# Mutating a minibinder against a DJ-1/PfpI family protein

The binder covers a surface formed by two helices and the neighboring loop and strand residues of a DJ-1/PfpI family protein from Paraburkholderia. This patch mixes hydrophobic side chains, charged groups and exposed backbone.

Target sequence: MQVAMMLYAGFRLLEVTGPMDVFHEANRLCGATLYEQHLVGTSPGPVLCSSGLAVGTTECLSDVRTAFDIVVVPGSPLIGSGREHRELVRWLGDAGCRVRRLASVSNGAFLLARAGLADRRCLKDGNVYSSRGVGDAIQMALAFVREDLGEAFARSIVKSLSSQP

Starting binder, 84 residues: GLSKGDKELFEALKEALRKGAKAKSEKEAKEALKEYKEAYLKLKEKGLLSKSERRQSEIAIKAIEKEKNIPFSFKKFAKIMLQN

Modelled complex:
Amino acid sequence: MQVAMMLYAGFRLLEVTGPMDVFHEANRLCGATLYEQHLVGTSPGPVLCSSGLAVGTTECLSDVRTAFDIVVVPGSPLIGSGREHRELVRWLGDAGCRVRRLASVSNGAFLLARAGLADRRCLKDGNVYSSRGVGDAIQMALAFVREDLGEAFARSIVKSLSSQP
Amino acid sequence: GLSKGDKELFEALKEALRKGAKAKSEKEAKEALKEYKEAYLKLKEKGLLSKSERRQSEIAIKAIEKEKNIPFSFKKFAKIMLQN
């Protein structure tokens, strides 16, 4: 399955890295690269998160040739401060109907609404997912793994990430 | 209920997982995957698996069979599947 994490200037790092680590742990425990993860930036080069870390990308929007099965759109404390992220919103509007699981974290849902995806009937019923923050985003990623690999894997990921005995 | 032959197919599936989890070589792990897939296909053909069970098994089998870089892929999968 092809997974895209959408990186735009000012994104919240944990809202990307939380789901990333769930999918990575699923691959590790399954013994196969089930989730192939892409860090898709809005422009070439590293993307600066809201807490100041420059994060490398695997590709930028203009280079995307992959049909993604999962797209995760993080939020940002800078949403509504005048930056519109027009290229990302346009890309979501063009590609979002074809994504099997289109997920937003916190106010990242605002970008989906700007792309017209909150109101679109061409999306499968319940295929647009929203979460309130990093904790809910981790639970949402675990729900995807539970659906794809079953309860045993979802529980094992939780155990591994929590370092429970 | 389940026939004796149907119960034997479910036991064959579990035994393939046990063999995979205990595999000491790539060859043993690949043999166990073959046995697992064979039992899965018979259970699927007889309609003995739920829609979700079929989906999950086919996703896992396809991913493990495609995997070329991670050694002991099926062994890792089998260990997870055997824990409760």

All structures and binding outcomes here come from computed models of the complex, not from measurements. The binder meets the target mainly through its third and fourth helices and the loop between them. Each variant is built on the reference, the best design so far, and compared with it. Mutated positions always belong to the binder.

## R to M at position 55, Q to K at position 56

In the third helix, R55 forms a salt bridge with target D148 near the like-charged target R101, and Q56 rests against target D148 and L149. Changing them to M and K may render the binder less potent than the reference, which stays. M55 only touches D148, while K56 touches L149 and shares a backbone hydrogen bond with D148. The lost salt bridge is a plausible cost, though the two mutations cannot be separated.

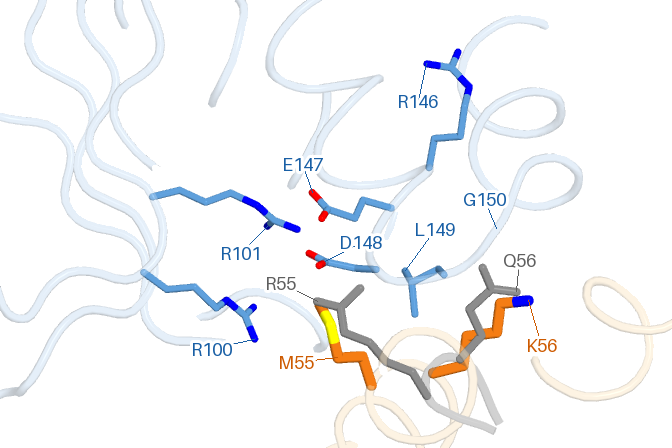
R to M at 55 and Q to K at 56 near target D148 and L149, with old side chains gray, new ones orange and target residues blue. Only one of the repeated predictions is pictured each time, with dashes for its possible hydrogen bonds; the text follows the consensus of the predictions, so the two can differ.

## E to A at position 67

Loop residue E67 lies against target A32 and hydrogen bonds to the backbone of target T33. The prediction places alanine above the reference, so this variant takes over. A67 keeps the A32 contact without the hydrogen bond; binder R55 gains packing against target D148, and binder K76 leaves target G31. A methyl group may fit here without the cost of partly burying a carboxylate.

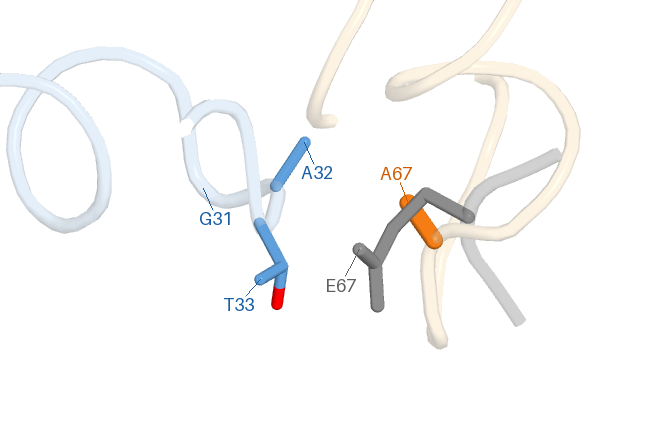
E to A at 67 beside target G31, A32 and T33.

## R to Y at position 55, A to G at position 67

R55 pairs with target D148 and leans on target R100, while A67 touches target A32. Tyrosine and glycine together are likely very detrimental to binding, and the reference stands. Y55 hydrogen bonds to R100 and D148 but has no charge to pair, and G67 makes no lasting contact. Either loss could matter, as could a more flexible loop.

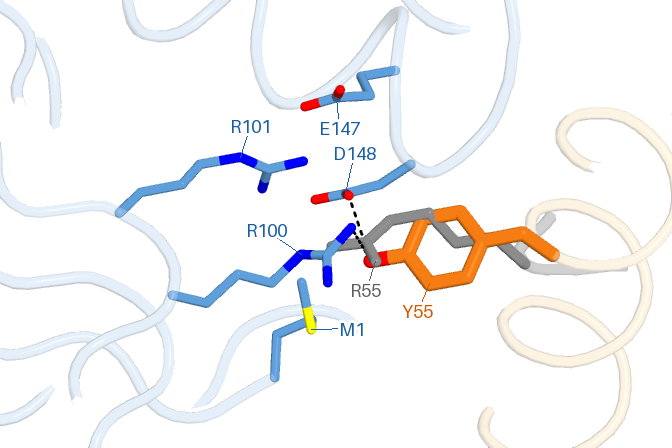
R to Y at 55 near target R100, R101, E147 and D148.

## A to Q at position 63

A63, in the third helix, sits against target L34. Glutamine may render the binder far less potent than the reference and is dropped. The model cannot place this variant reliably, so its contacts are unknown. A long polar side chain probably fits poorly where a methyl meets a leucine.

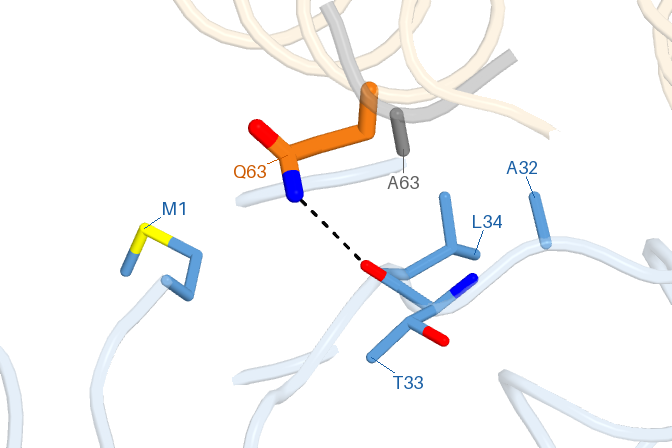
A to Q at 63 near target A32, T33 and L34.

## A to D at position 63

Aspartate now replaces the same alanine facing target L34. The prediction puts it far below the reference, which is retained. Again no dependable binding arrangement emerges. Aspartate is shorter than glutamine but still larger than alanine, and its charge would be costly to bury beside leucine.

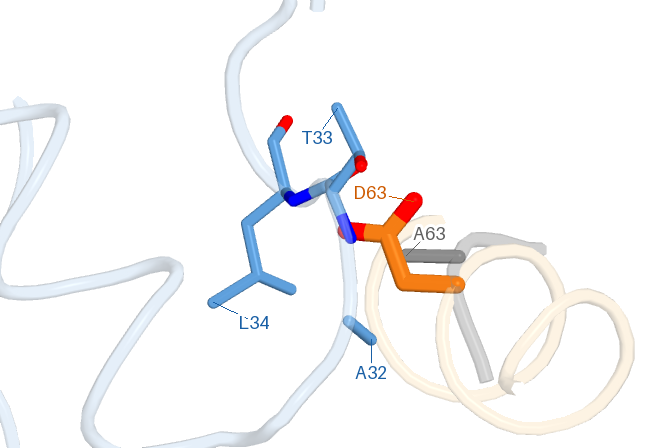
D in place of A at 63, overlaid on the earlier design's pose beside target A32, T33 and L34.

## A to V at position 63

Valine is the next replacement for A63 and its contact with target L34. It is likely detrimental to binding, so alanine stays. V63 still touches L34, but binder R55 loses its packing against target R100 and D148, and binder I59 leaves target M1. New contacts form elsewhere, suggesting that even modest hydrophobic bulk shifts the helix.

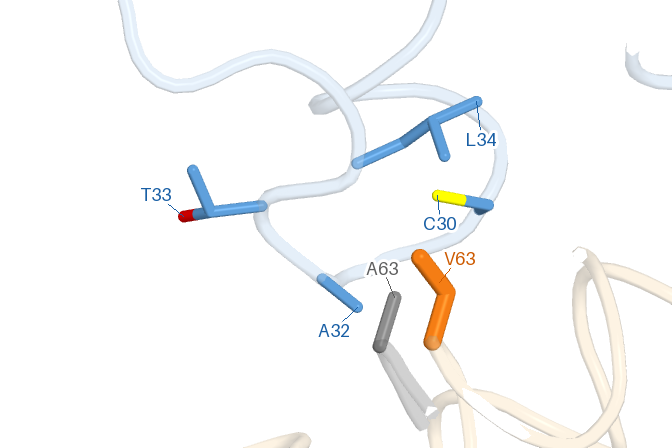
A to V at 63 near target C30, A32 and L34.

## F to K at position 10, Q to A at position 56

F10, in the first helix, has no regular contact with the target; Q56 touches target L149. Lysine and alanine at these positions may render the binder more potent, and the pair enters the reference. K10 also stays clear of the target. A56 keeps the L149 contact and forms a backbone hydrogen bond with target D148, while binder I59 gains contact with target L34. The smaller residue may let the helix settle closer, but neither mutation is tested alone.

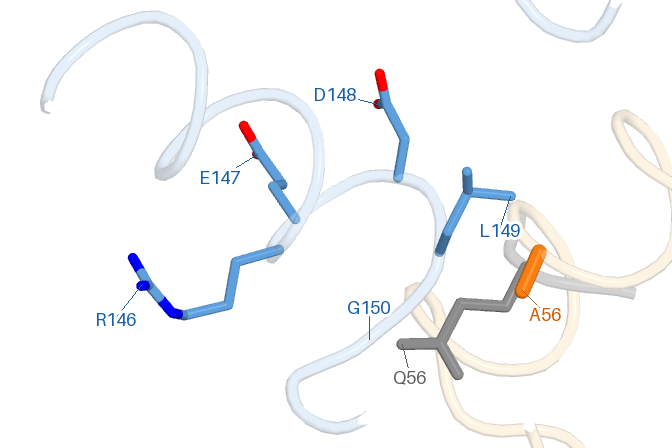
Q to A at 56 beside target D148, L149 and G150.

## I to F at position 64

I64, in the third helix, rests against target C30. The model ranks phenylalanine below the reference, and isoleucine is kept. F64 meets target A32 instead, displacing, it seems, binder A67, which loses that contact. A new salt bridge from binder K66 to target E36 apparently does not compensate for the poorer fit.

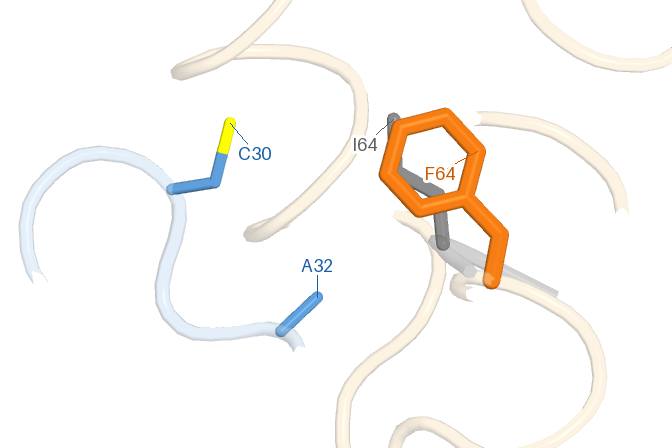
I to F at 64 near target C30 and A32.

## F to E at position 77

F77, in the fourth helix, lies against target F153. Glutamate is likely very detrimental to binding and is not adopted. The complex is too uncertain to assign contacts. Replacing an aromatic partner with a charge probably disrupts a hydrophobic part of the interface.

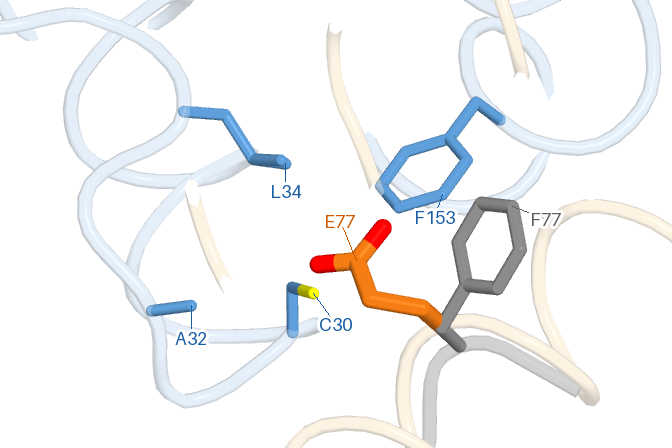
E in place of F at 77, overlaid on the earlier design's pose near target C30, L34 and F153.

## R to A at position 55

R55 bridges to target D148 while lying close to target R100 and R101. Alanine may render the binder less potent, so the reference is unchanged. A55 merely grazes D148. This single mutation suggests that arginine's reach and salt bridge outweigh any repulsion from the target's arginines.

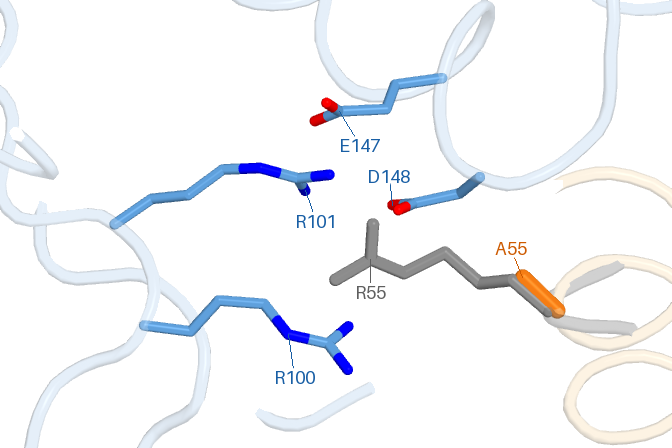
R to A at 55 near target R100, R101, E147 and D148.

## A to V at position 60, Q to F at position 83

A60, in the third helix, brushes target L34, and Q83, in the fourth, hydrogen bonds to target S156. The prediction places the valine and phenylalanine pair below the reference, and both are dropped. V60 only skims target L34 and L149, and F83 finds no stable partner. Binder N84 takes over the bond to S156, but binder I59 loses L34. The added hydrophobic bulk seems to bring little packing, though the responsible mutation is unclear.

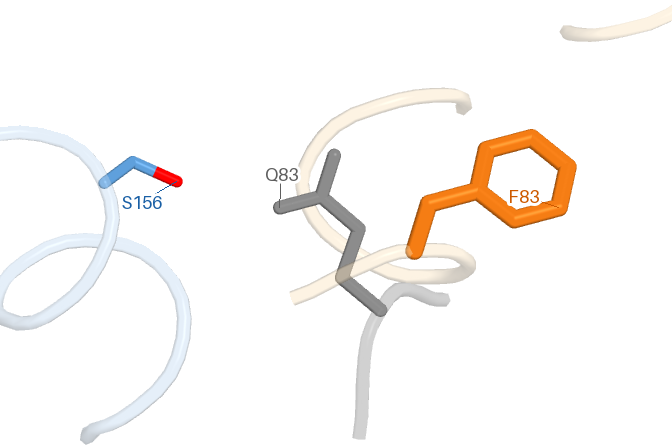
Q to F at 83 near target S156.

## I to P at position 64

Proline replaces I64, the third-helix residue touching target C30. It is likely very detrimental to binding, and the reference holds. No trustworthy placement is obtained. Proline lacks a backbone amide hydrogen and may distort the helix while also giving up isoleucine's fit against C30.

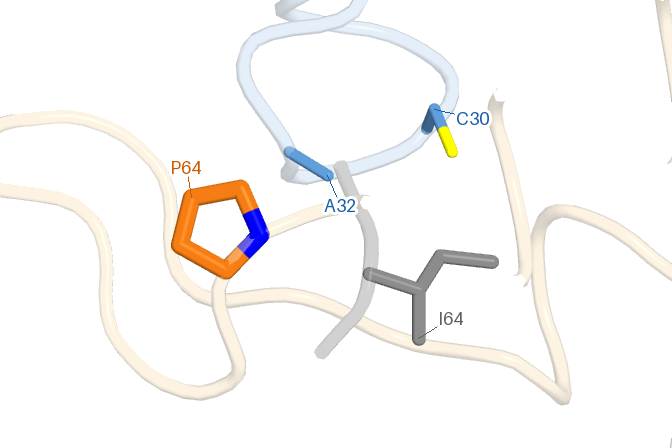
P in place of I at 64, overlaid on the earlier design's pose beside target C30 and A32.

## A to E at position 63

Glutamate takes the place of A63 against target L34. This may render the binder far less potent, so alanine remains. E63 does reach L34, but binder I59 loses its contact with that leucine. As with the other replacements here, extra size is a likely problem, compounded by charge on a nonpolar surface.

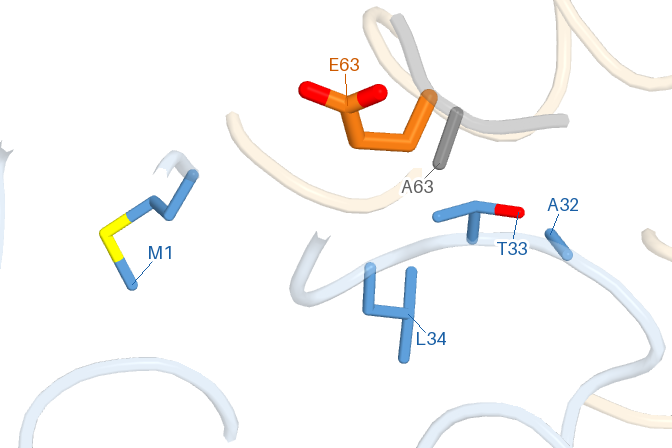
A to E at 63 near target M1, T33 and L34.

## A to Y at position 67

Loop residue A67 touches target A32. The computed ranking puts tyrosine far below the reference, and it is discarded. Y67 lies against target T33 instead of A32. Together with alanine's advantage over glutamate, this suggests that the loop approaches the target best with a small side chain.

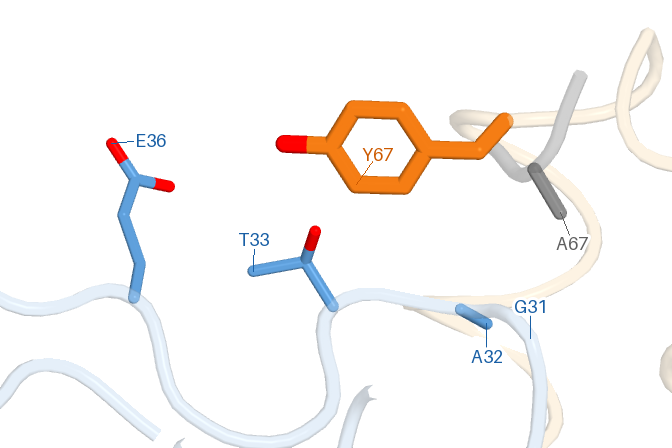
A to Y at 67 near target G31, A32, T33 and E36.

## M to Q at position 81

M81, in the fourth helix, contacts target F153. Glutamine is likely beneficial for binding and joins the reference. Q81 keeps F153 and adds a hydrogen bond to the backbone of target L149. Binder Q83 trades its bond to target S156 for one from its backbone to target R155, binder N84 bonds to the backbone of target E151, and binder I80 gains target A152. Glutamine seems to preserve methionine's reach while anchoring the helix end through its amide.

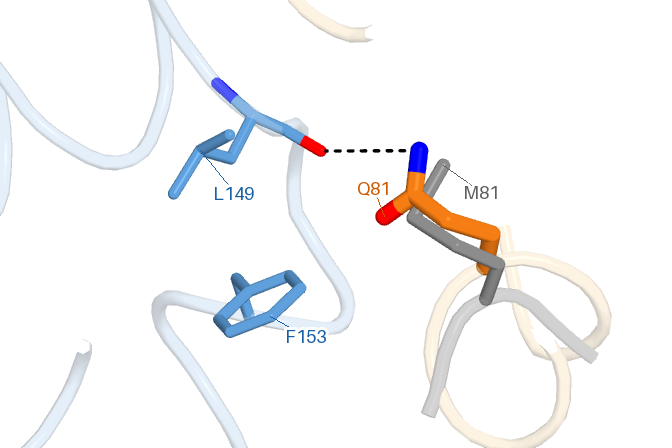
M to Q at 81 beside target L149 and F153.

## A to L at positions 56 and 63

A56 shares a backbone hydrogen bond with target D148, and A63 touches target L34. Leucine at both may render the binder far less potent, and the reference stays. The model finds no convincing arrangement for the complex. Crowding at 63 would fit the earlier variants, but a contribution from 56 cannot be excluded.

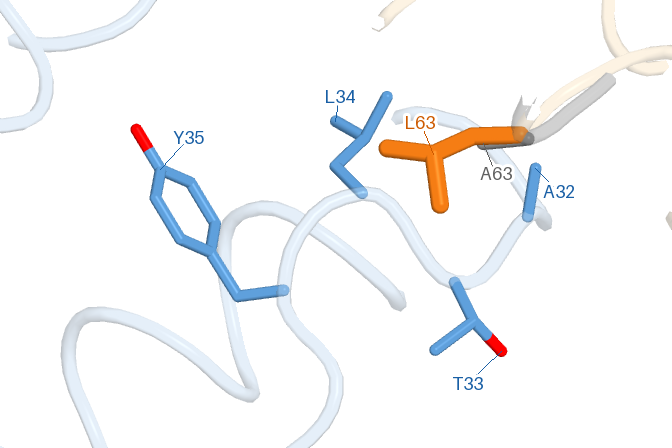
L in place of A at 63, overlaid on the earlier design's pose near target A32, T33, L34 and Y35.

## R to F at position 55

R55 now forms salt bridges with both target E147 and D148. The prediction places phenylalanine far below the reference, so arginine is retained. F55 lies against target R100 and D148 without charge pairing, and binder S73 loses its hydrogen bond to the backbone of target C30. A rigid ring appears ill suited to this charged patch.

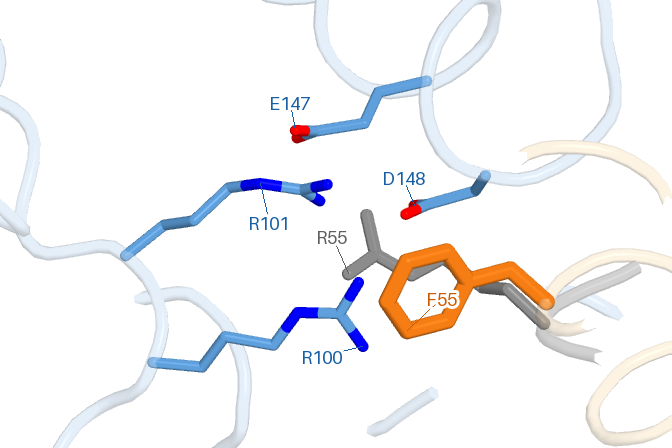
R to F at 55 near target R100, R101, E147 and D148.

## I to W at position 80

I80, in the fourth helix, nestles among target L29, A152 and F153. Tryptophan is likely very detrimental to binding and is not kept. W80 touches target L29, C30 and F153 and hydrogen bonds to target S156. However, binder I64 and K76 lose C30, and binder F77 loses F153. The large ring probably pushes its neighbors out of place, which new contacts from binder F72 and S73 do not offset.

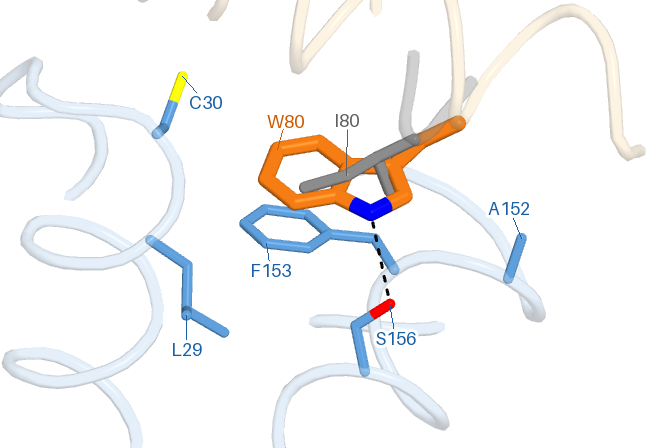
I to W at 80 among target L29, C30, A152, F153 and S156.

## The final design and what the target favors

The best design carries F to K at position 10, Q to A at position 56, E to A at position 67 and M to Q at position 81. It is predicted to bind far better than the start, with a confidently modelled interface.

Final sequence: GLSKGDKELKEALKEALRKGAKAKSEKEAKEALKEYKEAYLKLKEKGLLSKSERRASEIAIKAIEKAKNIPFSFKKFAKIQLQN

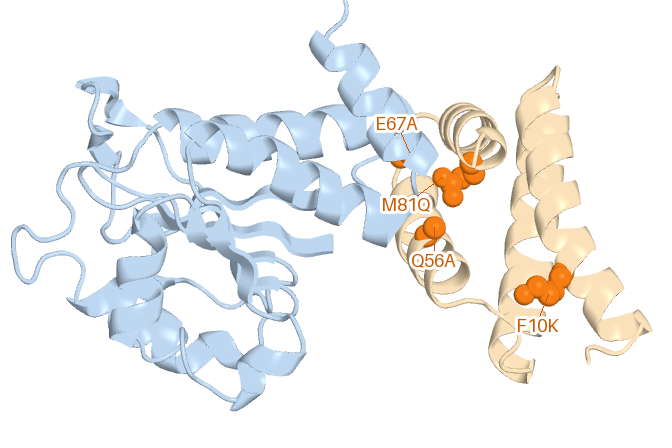
The final complex, with the target pale blue, the binder pale orange and side chains that differ from the start as orange spheres.

The predictions favor a closely fitted hydrophobic center. Binder I59 covers target M1, L34 and L149, binder I64 meets target C30, binder F77 meets target F153, and binder I80 fits among target L29, A152 and F153. They favor alanine at 63 and 67, opposite target L34 and A32. Alanine also appears suitable at 56, although that evidence comes from paired mutations.

Around this center, the models favor arginine at 55 to pair with target E147 and D148, and glutamine at 81 to reach the backbone of target L149. Binder S73, Q83 and N84 supply further hydrogen bonds. The predictions argue against anything larger than alanine at 63, charge at 77, proline at 64, and aromatic rings at 55, 64, 67 or 80, where new contacts tend to come at the expense of existing ones.